# Fitting a nanobody to a site of mixed polarity

A surface that puts charged and hydrocarbon side chains side by side poses a chemical problem: a partner must cover the nonpolar parts without stranding the charges away from water. This site, on a DUF2283 domain-containing protein from Methanomassiliicoccales, combined an acidic helical face with strands and loops bearing hydrophobic residues and arginines. The binder was a nanobody, numbered sequentially along its chain. All structures and binding outcomes here came from computation rather than experiment.

Target: MDIVEGIVKKRLEALRSRGDGSSYEDDHMETECGTRGLIRITDRQGEVVGLEFIEPEDLWFDPDAVEEYAETLEDGISVTVIVPDEERLRAEATLREEVGREVKVLSYSEIGKLS

Starting binder: QVQLVESGGGLVQAGGSLRLSCAASGNLGFRAVVGWYRQTPGSQRELVATIIAYFGVVAGNTNYVDSVKGRFTISGDNAKNTVYLQMSSLKPEDTAVYYCNLVKRDLGTRETYSYWGQGTQVTVSS

Each step altered the reference, meaning the best design so far, and was compared with it.

## 1. Positions 52 and 54

After I to F at position 52 and Y to S at position 54, predicted affinity fell sharply, and no reliable pose remained. In the binder's CDR2, I52 had only grazed target D75, whereas Y54 had rested against target V48, L51 and I77 and hydrogen-bonded to D75. Serine kept a hydroxyl but lacked the ring and its reach, a plausible cost, although the bulkier F52 may also have interfered.

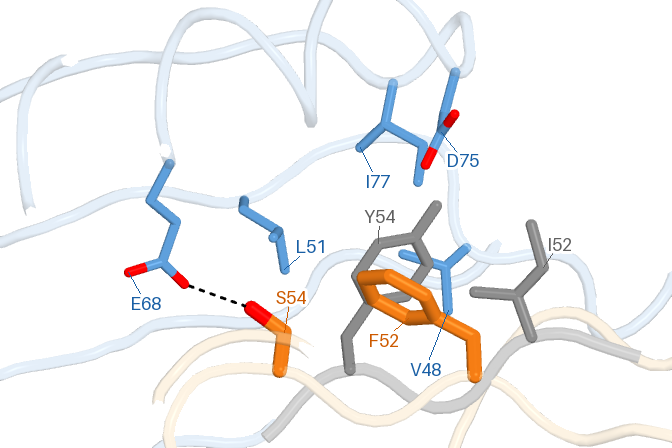
Y to S at 54 and I to F at 52 near target V48, L51, D75 and I77, with old side chains gray, new ones orange and target residues blue. Each close-up shows one of several predicted models, with close polar atoms joined by dashes; the text follows the consensus of the predictions, so the two can differ.

## 2. Positions 54 and 57

Pairing Y to N at position 54 with V to N at position 57 was strongly unfavorable for predicted binding. The binder's V57, also in CDR2, had lain against target R40. Two small amides replaced side chains that supplied nonpolar surface, which may explain why the complex could no longer be placed with confidence.

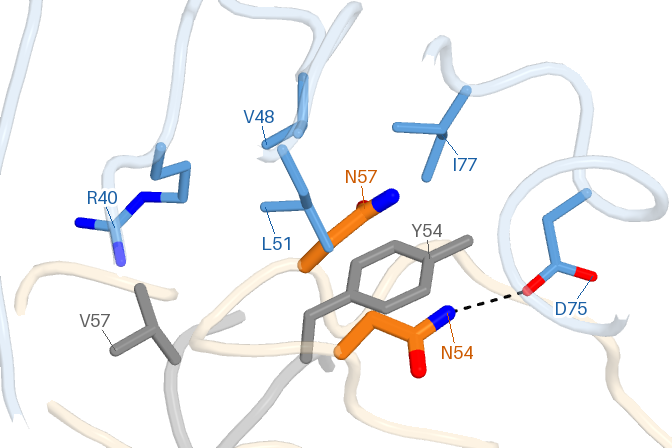
Y to N at 54 and V to N at 57, with target R40, V48, L51 and D75.

## 3. Positions 31 and 54

According to the model, R to N at position 31 with Y to R at position 54 probably impaired recognition severely, leaving no dependable pose. The binder's R31, in CDR1, had formed a salt bridge with target D75 that neutral asparagine could not reproduce. Arginine at 54 offered a replacement charge, but presumably suited the hydrophobic surroundings poorly.

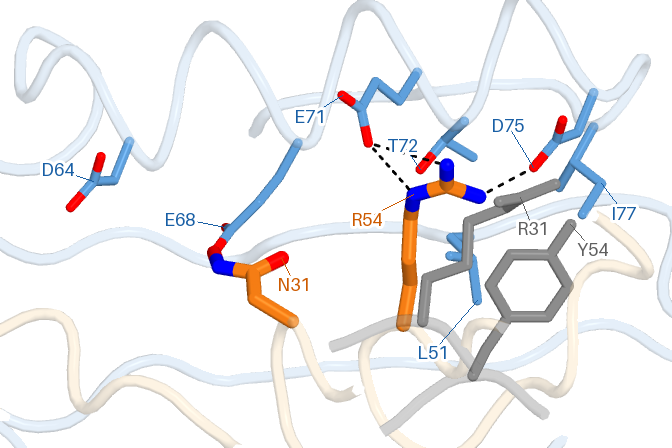
R to N at 31 and Y to R at 54, with target L51, E71, D75 and I77.

## 4. Positions 54 and 107

Y to K at position 54 with L to Q at position 107 brought a probable impairment of binding, plain though less severe, again with an uncertain pose. The binder's L107, in CDR3, had leaned on D64, E67 and E68 of the target helix. Lysine and glutamine can both partner carboxylates, but that apparently did not repay the loss of a ring and a leucine.

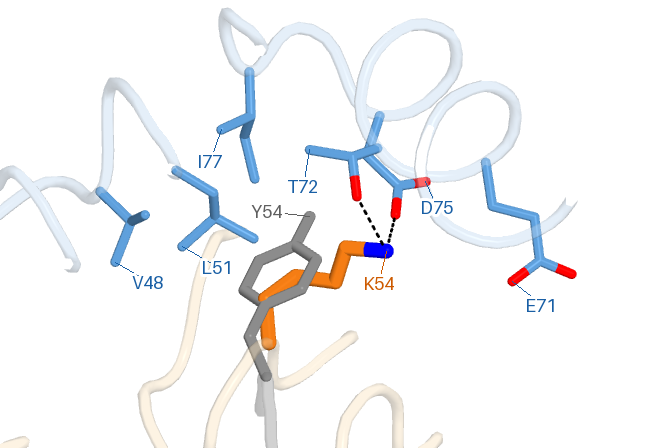
Y to K at 54, with target V48, L51, D75 and I77.

## 5. Positions 31 and 52

Following R to G at position 31 and I to V at position 52, computed affinity dropped steeply and no credible pose emerged. Glycine removed the side chain that bridged to target D75 and probably loosened CDR1. Valine merely trimmed a marginal contact, making the arginine's loss the likelier cause, though it was not tested alone.

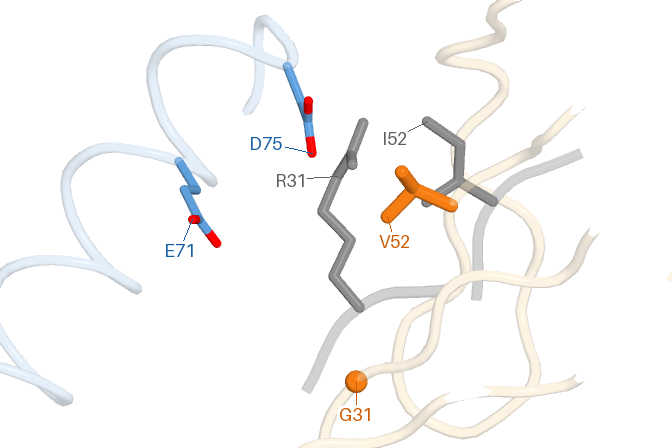
R to G at 31 and I to V at 52, with target E71 and D75.

## 6. Positions 30 and 54

The effect of F to L at position 30 with Y to N at position 54 was predicted to be very unfavorable. The binder's F30, in CDR1, had packed against target E68. Two aromatic faces disappeared together, and the pose became indeterminate. Every replacement of Y54 had now fared poorly, but always alongside a second change.

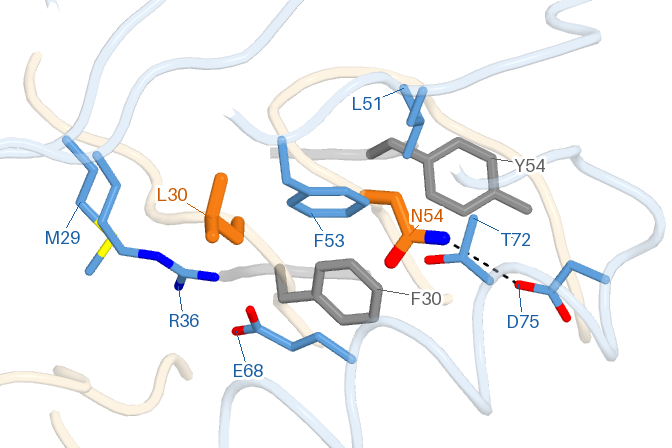
F to L at 30 and Y to N at 54, with target L51, F53, E68 and D75.

## 7. Positions 55 and 107

In the model, F to L at position 55 with L to F at position 107 probably enhanced recognition, and this design became the reference. The pose shifted. Where L107 had touched only the acidic helix, F107 reached target M29, R36, L38 and F53 while retaining E68, a more natural setting for a hydrophobic group.

In CDR2, F55 had covered target M29 and L38; L55 instead met L38 and R40, its backbone hydrogen-bonding to R40. The binder's F30, Y54 and V57 gained packing, while its R105 lost a salt bridge to target E67. Neither change could be credited alone.

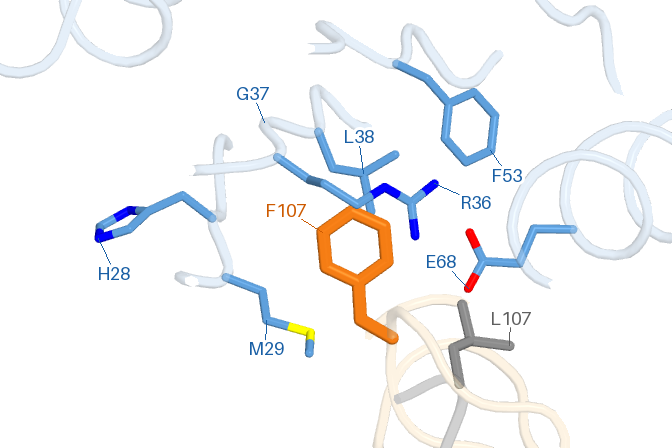
L to F at 107, with the old binder laid onto the new pose, beside target M29, R36, L38, F53 and E68.

## 8. Position 108

G to L at position 108 amounted to a large probable impairment. The binder's G108, in CDR3, had made a backbone hydrogen bond to target E68, and with leucine no trustworthy pose was found. This version of the loop may have lacked the room or flexibility to accept the side chain.

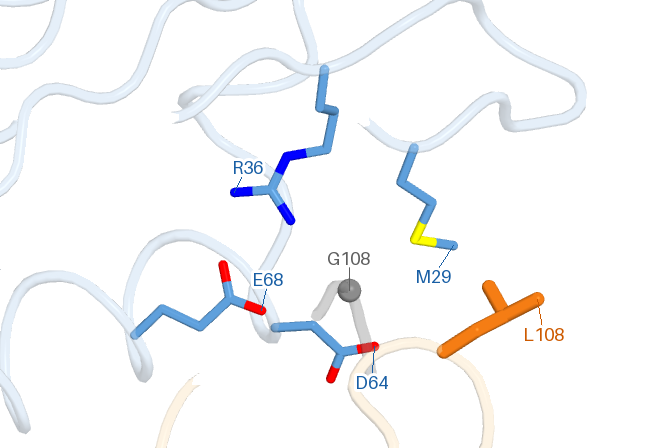
G to L at 108, with the variant laid onto the earlier design's pose, near target M29, R36, D64 and E68.

## 9. Position 114

With S to D at position 114, predicted affinity was essentially maintained, and the reference stood. Neither residue at this CDR3 position touched the target consistently, so the added negative charge was probably too remote to matter.

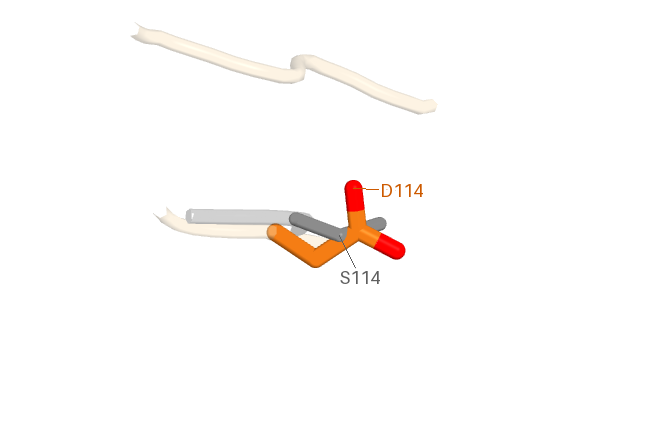
S to D at 114, with no target residue close enough to be drawn.

## 10. Position 110

R to T at position 110 was about neutral for computed binding and was not retained. The binder's R110, in CDR3, had contacted target P63 and formed a salt bridge with D64; threonine only packed against D64. The ion pair evidently contributed little, perhaps because water competed for both charges.

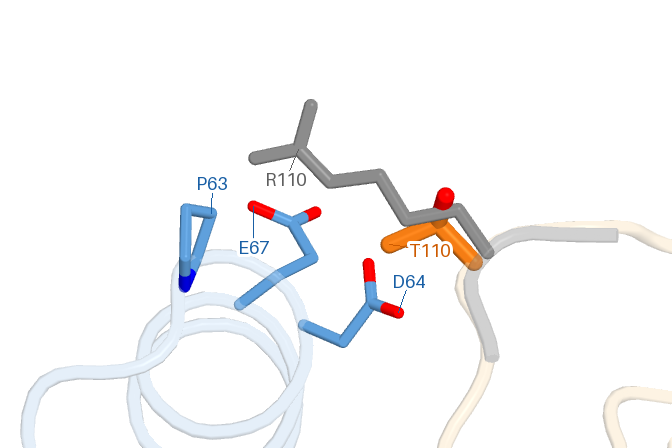
R to T at 110, with target P63, D64 and E67.

## 11. Position 59

By the model's account, A to Y at position 59 probably weakened recognition. The binder's A59, in CDR2, had touched target V48, and tyrosine added I77. Other contacts appeared too, but the binder's Y54, L55 and V57 lost packing against target D75, R40 and V48, respectively. The large ring may have won its own contact by displacing its neighbors.

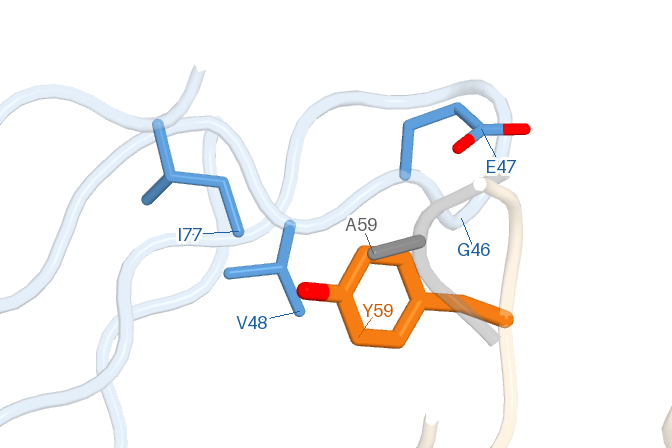
A to Y at 59, with target G46, E47, V48 and I77.

## 12. Position 55

L to M at position 55 gave a probable improvement in binding and supplied the new reference. Methionine preserved leucine's contacts with target L38 and R40, including the backbone hydrogen bond, and also reached E25. Its longer, unbranched chain may have adapted better to the surface. Elsewhere, the binder's F107 gained target G37, and R110 formed a salt bridge with target E67.

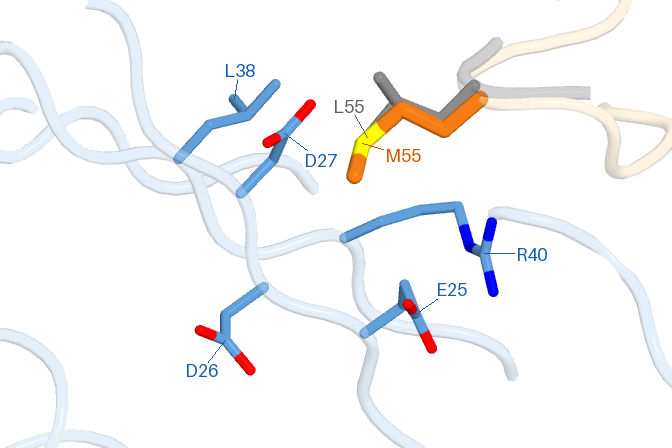
L to M at 55, with target E25, L38 and R40.

## 13. Positions 108 and 109

After G to L at position 108 and T to N at position 109, predicted affinity rose sharply, and the pair was carried forward. L108 kept glycine's backbone hydrogen bond to target E68 while packing among target T31, R36, L59, D64 and A65, between strand and helix. The binder's Y54 gained target T72, although M55 lost E25 and L38, and F30 lost L38.

The same leucine had fared badly in step 8, with T109 and L55 present. Like the threonine before it, N109 scarcely touched the target, so any benefit was probably indirect: asparagine tolerates backbone angles that β-branched threonine disfavors. M55 may also have helped.

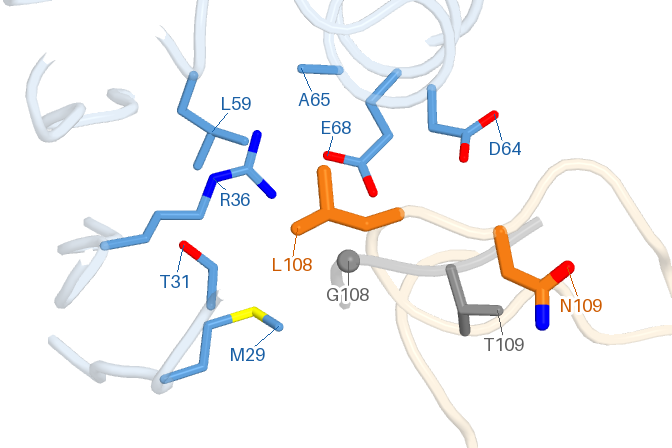
G to L at 108 and T to N at 109, with target T31, R36, L59, D64, A65 and E68.

## 14. Positions 107 and 109

F to L at position 107 with N to T at position 109 proved strongly unfavorable for modelled binding. F107 had covered target M29 and L38; leucine kept M29 but exchanged L38 for E68. T109 made no lasting contact, and the binder's Y54 lost target V48 and T72. As in step 8, L108 fared poorly beside T109, although the missing ring confounded the comparison.

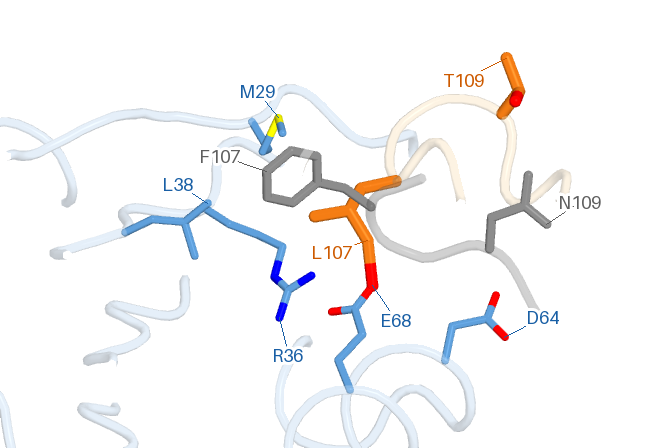
F to L at 107 and N to T at 109, with target M29, L38, D64 and E68.

## 15. Positions 30 and 59

The model indicated that F to T at position 30 with A to N at position 59 probably damaged recognition greatly. The binder's F30 had packed against target L51, F53 and E68, whereas threonine only brushed the surface. N59 pressed closer to target V48 than alanine had, but hydrogen bonds from binder V58 and N78 to the backbone of target V48 and G46 vanished. Lost aromatic packing and a disturbed CDR2 could both have contributed.

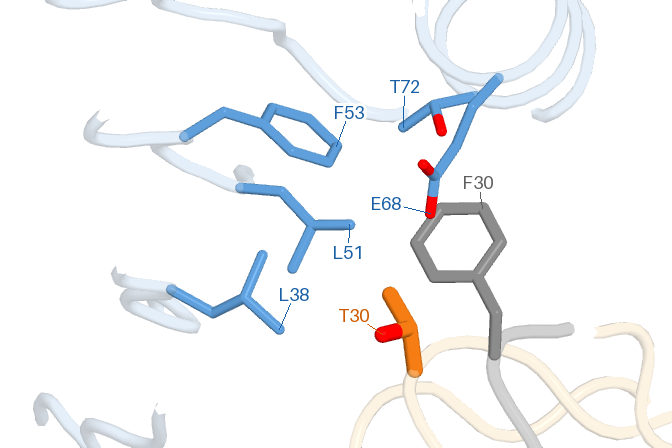
F to T at 30, with target L38, L51, F53 and E68.

## 16. Positions 107 and 108

F to L at position 107 with L to G at position 108 produced a plain probable impairment. L107 again traded target L38 for E68. Glycine retained the backbone hydrogen bond to E68 but gave up all of leucine's packing. The binder's F30 and M55 regained target L38, apparently too little to offset the smaller CDR3 side chains.

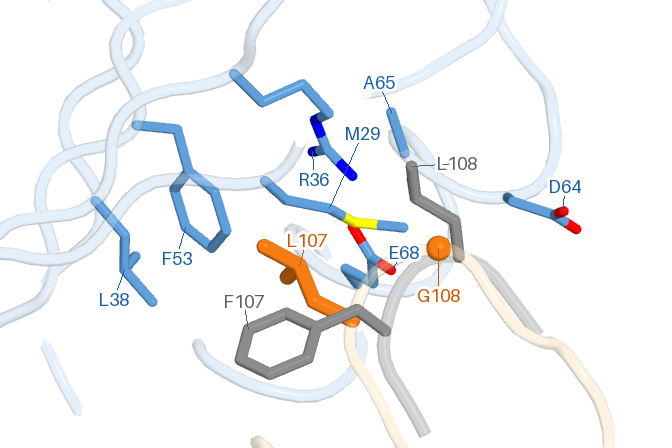
F to L at 107 and L to G at 108, with target M29, R36, L38, D64, A65 and E68.

## What the predictions favored

The best design came from step 13. It differed from the start by M55, F107, L108 and N109, and was predicted to bind far better, with a confidently modelled interface.

Final binder: QVQLVESGGGLVQAGGSLRLSCAASGNLGFRAVVGWYRQTPGSQRELVATIIAYMGVVAGNTNYVDSVKGRFTISGDNAKNTVYLQMSSLKPEDTAVYYCNLVKRDFLNRETYSYWGQGTQVTVSS

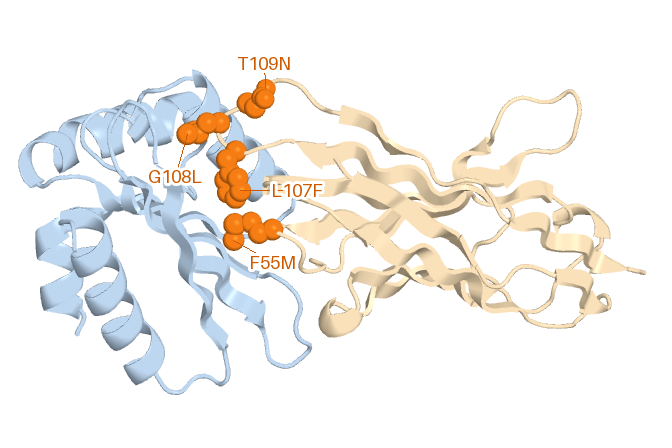
The whole final complex, with the target pale blue, the binder pale orange and side chains differing from the start as orange spheres.

The predictions favored hydrophobic coverage of the target's strands and the adjoining helix. That meant aromatic rings at binder position 30, against target L51 and F53, and at 107, against M29 and L38. Leucine at 108 fitted between strand and helix when accompanied by N109 and the flexible M55, which lay on target R40. Tyrosine at 54 suited both chemistries of the site, covering target V48, L51 and I77 while hydrogen-bonding to D75.

Positive charge complemented the helix, with binder R31 pairing with target E71 and D75, and R105 with E71. Charge changes at 110 and 114 mattered little. The results argued against polar replacements at 30 and 54, removal of R31, a bulky ring at 59, and threonine beside L108, although most of these were tested only in combination.